The site on this PemK/MazF family toxin, from a Eubacteriales type II toxin-antitoxin system, poses a problem of mixed chemistry. A helical face sets nonpolar side chains among acidic and basic ones, beside a loop and strands, so a binder has to cover greasy surface while accommodating the charges around it. All structures and binding outcomes here are computed, not measured.

Target sequence: MVGKVYLSVVEYYDSKTKTTRKKGRPVLVVAGPRNNDYTVLPISTIKRREHLDSDYDIPIETNIRAGLALSEECFIRTHKQTTVHMGALIKQKGDMKNDYPDLYLTALQKMEEFQRHIMDDAL

Starting binder, a 121-residue nanobody: QVQLVESGGGSVQAGGSLRLSCAASGVTSNLIYTGWFRQAPGKQREFVAAILGLSGRTYYADSVKGRFTITRDNAKNTMYLQMDSLKPEDTAVYYCNAMLYPGRGEYPKYWGQGTQVTVSS

Co-folded model of the target and the binder:
């Protein structure tokens, strides 16, 4: 699981319909299992540039997107670590750790950088 | 002008050891990571080991874990790969690399020229 990209079921609040909805989102698995949960980084399209974090949103290059069966411009959101249940990981899309180690190591470095920032704020 | 220069390759019998060095110059920005990849004849280049620039944490491919050790001497701007208990399947051209934080756009990455490691049975 760790180092691989999965399609994950995620819930989101749709402010237009005021309902909780579900969609598939690619995620990079970075840790686990821990009590049947995995720690993941979301992979997302970012339609509005003001939502792009220039420090922590890592673009996925076109050739890598093709190898991971990702069709749109997308980013690894290294500052948006979250937890998903193993049952939400429904389809493996690729193996980033083994096939794209440069991108994988970059994502790990940026995630660690953000976590240090959290610790600095918290102390 | 980032330059990476490998040294320490050669031929050794199975069970032997080699130490590879990678001297870096011209690095003007912070590292994302530095590490080693290898390519055997007829195969794709594969990851061997890396050191993250921020924490100094090390990562190893499963095939070399426990046998290879990556280290870095920051004062000399040199990275090392100690290869112990070498096997014939470790035969490859070994490349050091560095990936840096971008100024703009892509993460710039740099490769050395490669050094041959040959392990005979």
């Amino acid at each position: 699981m760790v180092g691989k990209v999965y399609l994950s079921v995620v819930e989101y609040y749709d402010s237009k319909t005021k309902t909780t909805r579900k969609k598939g989102r690619p995620v990079l698995v970075v840790a686990g299992p821990r009590n049947n949960d995995y720690t993941v980084l979301p992979i997302s399209t970012i339609k509005r540039r003001e939502h792009l974090d220039s420090d922590y949103d890592i673009p996925i290059e076109t050739n890598i997107r093709a190898g991971l069966a990702l069709s749109e411009e997308c980013f690894i959101r290294t500052h948006k670590q979250t937890t998903v249940h193993m049952g939400a990981l429904i389809k493996q899309k690729g193996d980033m750790k083994n096939d794209y180690p440069d991108l994988y190591l970059t994502a790990l470095q940026k995630m660690e950088e953000f976590q240090r920032h959290i610790m600095d704020d918290a102390l | 002008q980032v330059q990476l220069v490998e040294s320490g390759g050669g031929s050794v019998q199975a069970g032997g050891s080699l130490r590879l060095s990678c001297a870096a110059s011209g690095v003007t920005s912070n590292l994302i990571y530095t590490g080693w990849f290898r390519q055997a004849p007829g195969k794709q280049r594969e990851f061997v080991a890396a050191i993250l620039g921020l924490s100094g944490r090390t990562y190893y491919a499963d095939s070399v874990k426990g046998r290879f050790t990556i280290t870095r001497d920051n004062a000399k701007n040199t990275m090392y790969l100690q290869m112990d208990s070498l096997k014939p399947e470790d035969t490859a051209v070994y490349y050091c690399n560095a990936m840096l934080y971008p100024g703009r756009g892509e993460y710039p990455k740099y490769w050395g020229q490669g050094t041959q490691v040959t392990v005979s049975s």

Numbering runs sequentially along each chain and follows no antibody scheme. Each round edits the baseline, the best binder so far, in its recognition loops (CDR1 to CDR3).

## Round 1: G53S + G105F

G53 in CDR2 grazes target Q109, and G105 in CDR3 has no lasting contact. G53S + G105F is predicted to make the nanobody bind far better, and the pair becomes the baseline.

S53 stays peripheral, but F105 lies against target L52, D53, S54 and P59. Binder Y101 trades its hydrogen bonds to target Q109 and E113 for one to the S54 backbone. The surface buried by the new ring is a plausible cause, although neither edit is tested alone.

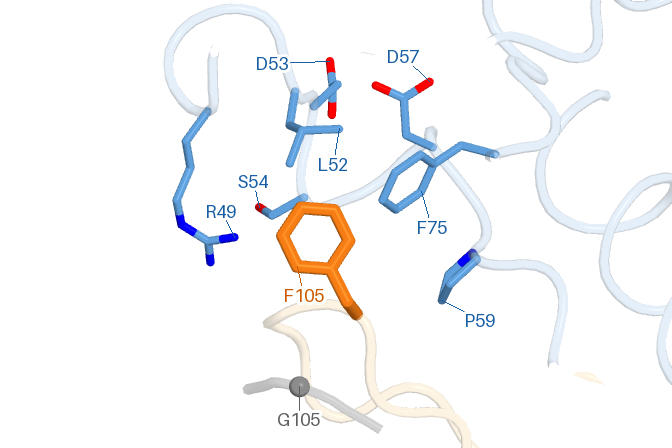
G105F, with the old binder overlaid on the new pose, shows the old residue in gray, the new in orange and target residues including L52, D53, S54 and P59 in blue. Dashes in these pictures mark polar contacts in a single prediction; the text follows the consensus of the predictions, so the two can differ.

## Round 2: I32L

I32 in CDR1 rests on target T106 and Q109. The computed verdict on I32L is that it strongly destabilizes binding. No reliable pose emerges. The side chains are isomers, so branching probably matters more than size here.

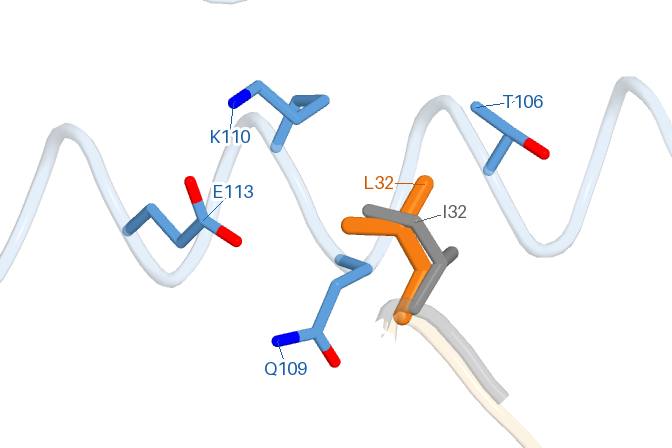
I32L is shown with target T106, Q109, K110 and E113.

## Round 3: S53A

Binder S53 only brushes target Q109. Predicted affinity after S53A is essentially unchanged, and serine stays. Alanine makes the same marginal contact, suggesting that the hydroxyl adds little.

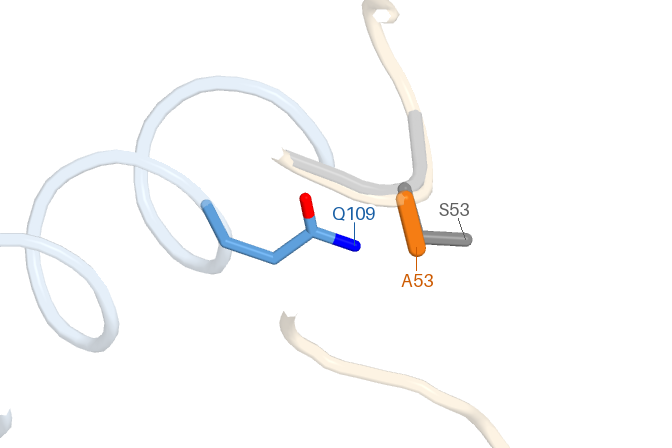
S53A is shown beside target Q109.

## Round 4: Y33V

Y33 in CDR1 covers target D102 and L105. With Y33V, modelled binding worsens sharply. The variant cannot be placed with confidence, but valine is probably too short to span the surface under the ring.

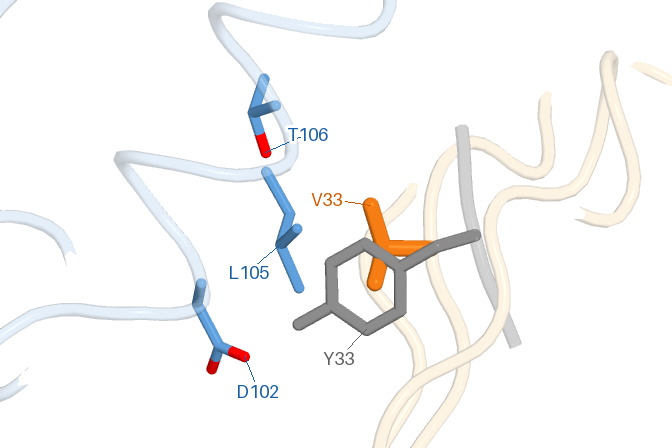
Y33V appears with target D102, L105 and T106.

## Round 5: R57K

R57 in CDR2 has no persistent target contact. The R57K variant's expected affinity is about that of the baseline, which keeps arginine. Lysine also finds no partner, and it preserves the charge.

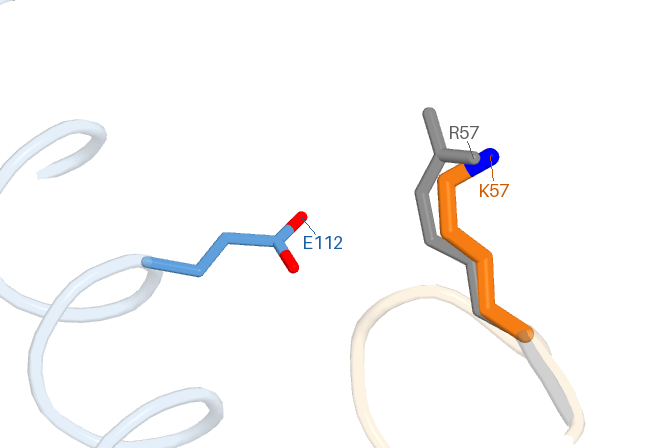
R57K is drawn with target E112.

## Round 6: L52I

Binder L52, in CDR2, sits against target L105. L52I leaves predicted affinity greatly diminished, with no dependable pose. Moving the branch toward the backbone may spoil a close fit between the leucines.

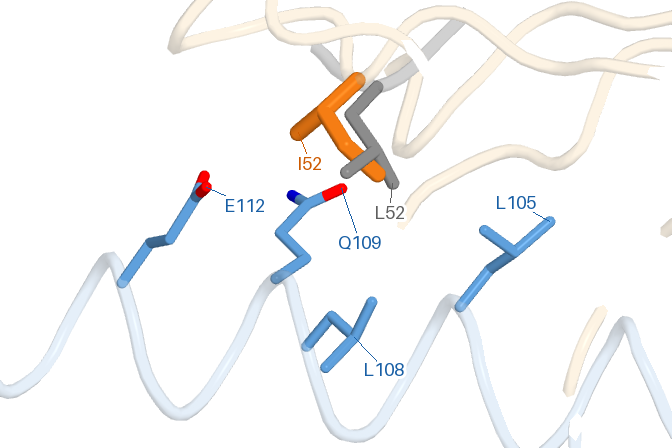
Binder L52I appears with target L105, L108, Q109 and E112.

## Round 7: Y101D

Y101 in CDR3 hydrogen-bonds to the backbone of target S54 and leans on D55. Y101D is predicted to make the nanobody bind better and is carried forward.

D101 forms a salt bridge with target K110, which apparently outweighs both the lost contacts and the nearby like charge of target E113. Target Q109 also gains a backbone hydrogen bond from binder S53 and packing from binder L54.

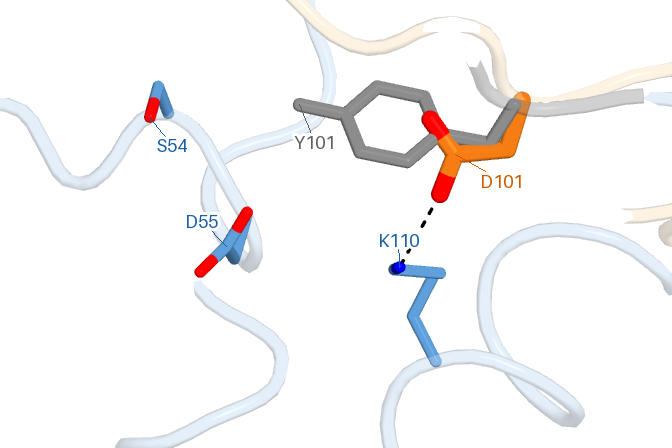
Y101D is shown with target S54, D55 and K110.

## Round 8: I32R

I32R replaces the isoleucine lying on target T106 and Q109. The edit is computed to be strongly destabilizing for binding, and the pose is uncertain. A long, charged side chain may fit this spot poorly, especially near target K110.

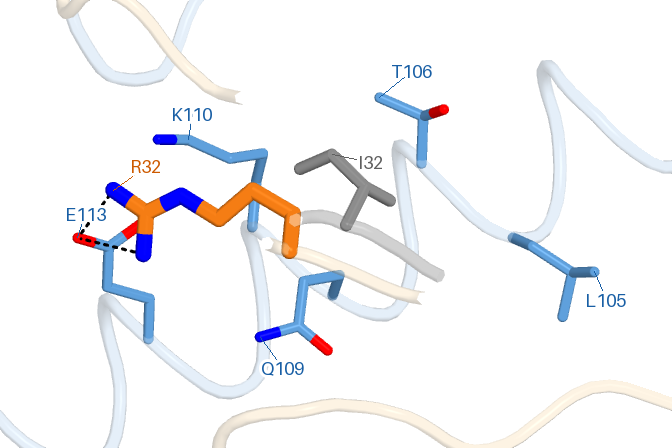
I32R appears with target L105, T106, Q109, K110 and E113.

## Round 9: L54I

L54 in CDR2 contacts target Q109, E112, E113 and R116, with a backbone hydrogen bond to Q109. Predicted affinity after L54I is reduced, so leucine stays.

Isoleucine keeps all these contacts, while binder S53 now bonds to Q109 through its side chain instead of its backbone. The contacts do not clearly explain the loss.

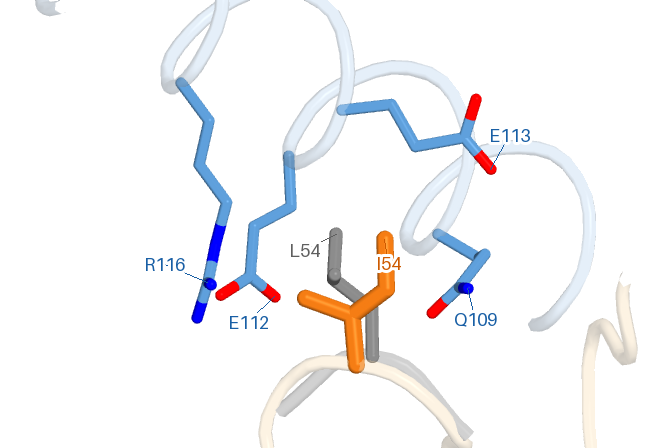
L54I is drawn with target Q109, E112, E113 and R116.

## Round 10: M99K

M99 in CDR3 rests against target D102. With M99K, modelled binding improves, and the edit joins the baseline.

Lysine keeps that packing and adds a salt bridge to D102 and a hydrogen bond to target T106. Its flexible stem and charged tip likely suit this acidic spot. Binder I32 also reaches target K110, while target Q109 loses packing from binder L54 and a backbone hydrogen bond from binder L31.

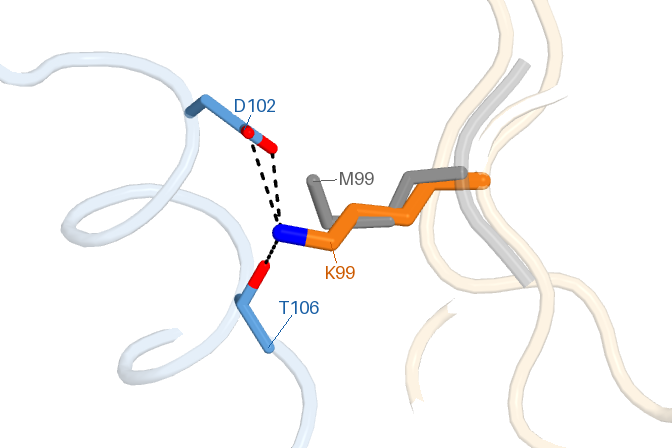
M99K is shown with target D102 and T106.

## Round 11: L31D + Y107H

L31 in CDR1 skims target Q109, and Y107 in CDR3 lies on target I58, T106 and K110. The expected affinity of L31D + Y107H is far below the baseline's.

D31 gains a backbone hydrogen bond to Q109, but neither H107 nor binder I32 retains contact with K110. The smaller ring or the added charge could be responsible.

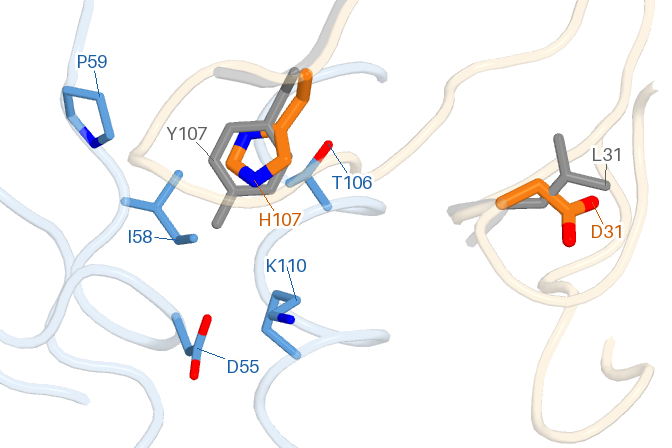
L31D + Y107H appears with target D55, I58, P59, T106 and K110.

## Round 12: Y59F

Y59 in CDR2 touches target K97, P101 and L105 and hydrogen-bonds to the K97 backbone. Y59F roughly retains predicted affinity and is not adopted. Phenylalanine loses that bond and the P101 contact, so both seem dispensable.

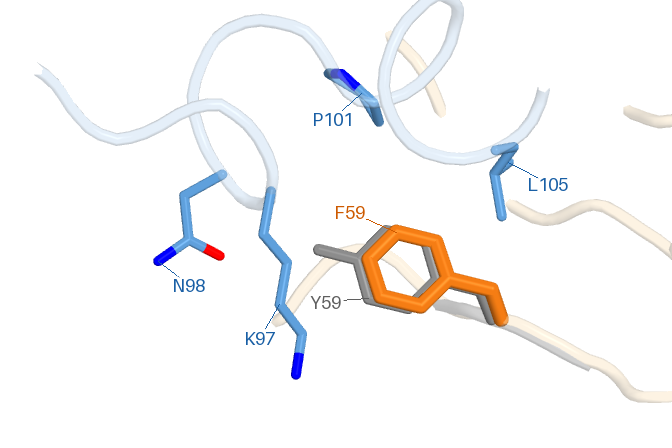
Y59F is drawn with target K97, N98, P101 and L105.

## Round 13: L31Y

Binder L31 has only glancing contact with target Q109. L31Y is predicted to make little difference to binding, and leucine remains. Tyrosine is equally peripheral, so its ring probably buries little target surface.

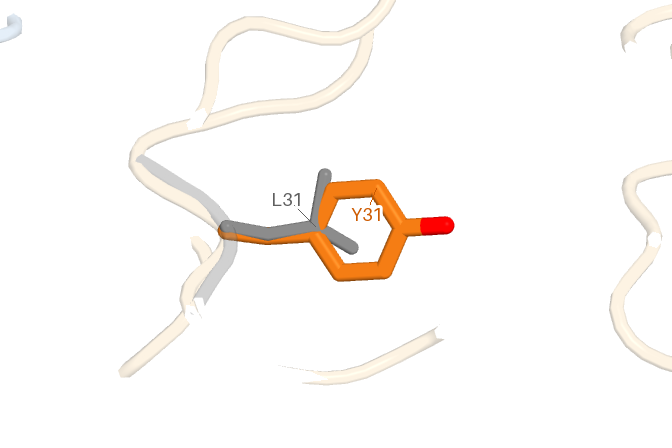
L31Y is shown with no target residue close enough to draw.

## Round 14: L52R + D101T

Binder L52 meets target L105, while binder D101 pairs with target K110 near E113. The computed verdict on L52R + D101T is a large loss of binding.

No trustworthy pose results. Placing a charge against a leucine and removing a salt bridge could both hurt, and their shares cannot be separated.

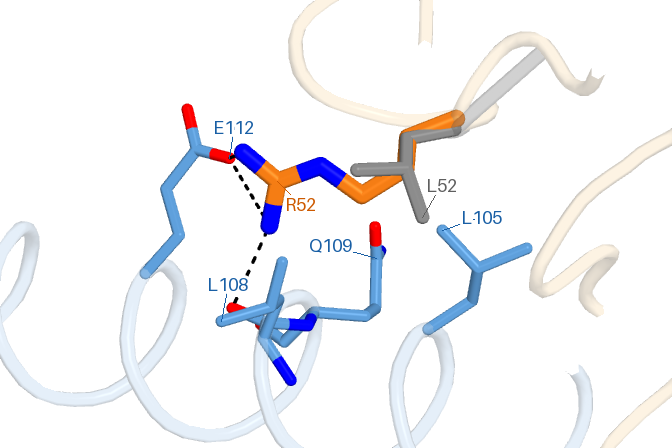
Binder L52R is shown with target L105, L108, Q109 and E112.

## Round 15: I32L + K99Y

Binder I32 touches target T106, Q109 and K110, and binder K99 bonds to target D102 and T106. Predicted affinity after I32L + K99Y is much reduced.

L32 leaves T106 and gains a backbone hydrogen bond to Q109. Y99 hydrogen-bonds to D102 but lacks the salt bridge and the T106 bond. Because I32L alone is costly in round 2, the effect of tyrosine remains unclear.

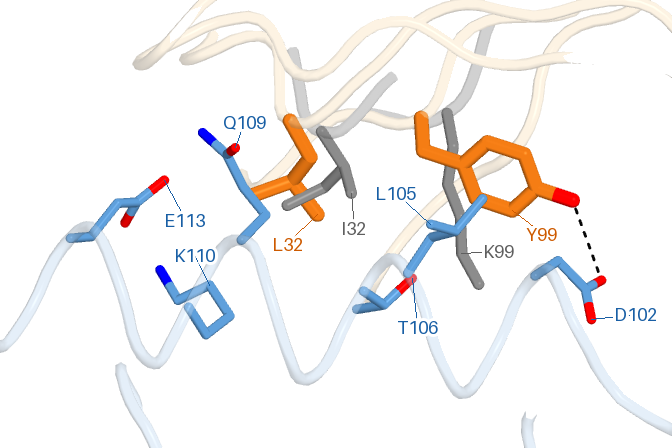
I32L + K99Y appears with target residues including D102, T106, Q109 and K110.

## Round 16: I32L + F105V

Binder I32 sits on the target helix as before, and binder F105 spans target L52, D53, S54, D57, P59 and F75. With I32L + F105V, modelled binding worsens greatly.

V105 reaches only P59, and L32 loses target K110. The shrunken contact suggests a need for a large ring, but I32L again confounds the result.

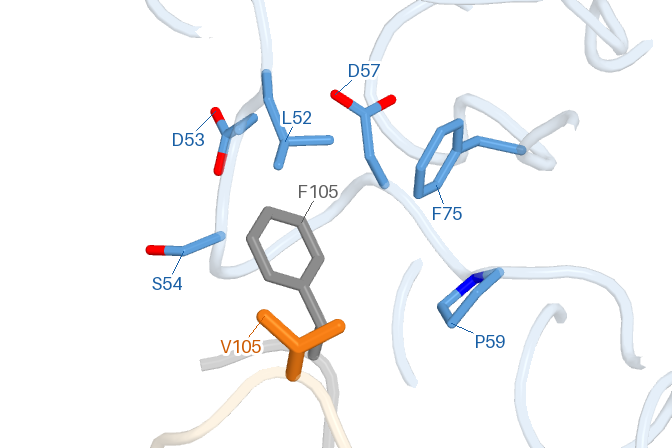
F105V is drawn with target L52, D53, S54, D57, P59 and F75.

## Round 17: K99R

Binder K99 forms a salt bridge with target D102 and a hydrogen bond with T106. The K99R variant's expected affinity is about the same as the baseline's, so lysine stays.

Arginine keeps the T106 bond, bonds to the D102 backbone and shifts the salt bridge to target E61. Binder Y33 loses its hydrogen bond to D102, and these changes may cancel out.

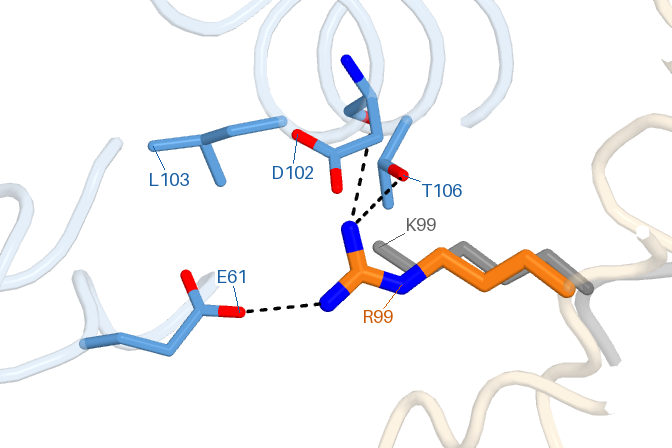
K99R is shown with target E61, D102, L103 and T106.

## The resulting design

The best design carries G53S + M99K + Y101D + G105F. Its interface is confidently modelled, and it is predicted to bind far better than the starting nanobody.

Final sequence: QVQLVESGGGSVQAGGSLRLSCAASGVTSNLIYTGWFRQAPGKQREFVAAILSLSGRTYYADSVKGRFTITRDNAKNTMYLQMDSLKPEDTAVYYCNAKLDPGRFEYPKYWGQGTQVTVSS

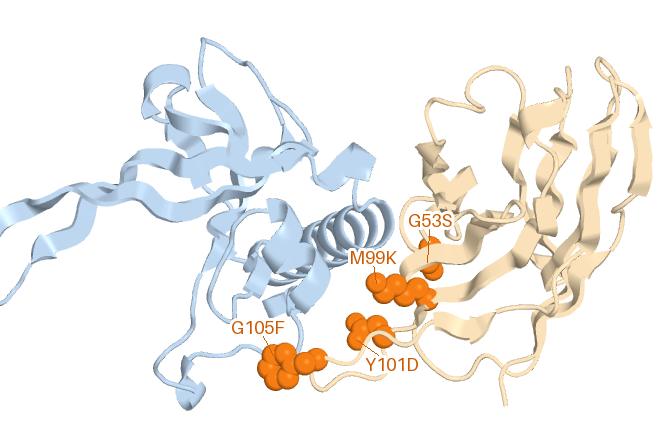
The whole complex shows the target in pale blue, the binder in pale orange and the side chains that differ from the start as orange spheres.

The predictions favor closely fitted nonpolar and aromatic side chains along the target helix: binder I32 on T106, Q109 and K110, binder Y33 and L52 on L105, and binder L54 across E112, E113 and R116. They also favor complementary charges, with lysine or arginine at binder position 99 near target D102 and aspartate at 101 opposite target K110. Unedited binder F47 and K109 add packing on target P101 and L105 and a salt bridge to D102, respectively.

Large rings appear to suit binder position 105, over the target's loop and strands, and position 107, although that evidence comes from paired edits. Binder positions 31, 53, 57 and 59 tolerate the single edits tried. The predictions argue against shrinking Y33 to valine, placing arginine at 32, or exchanging leucine and isoleucine at binder positions 32, 52 and 54.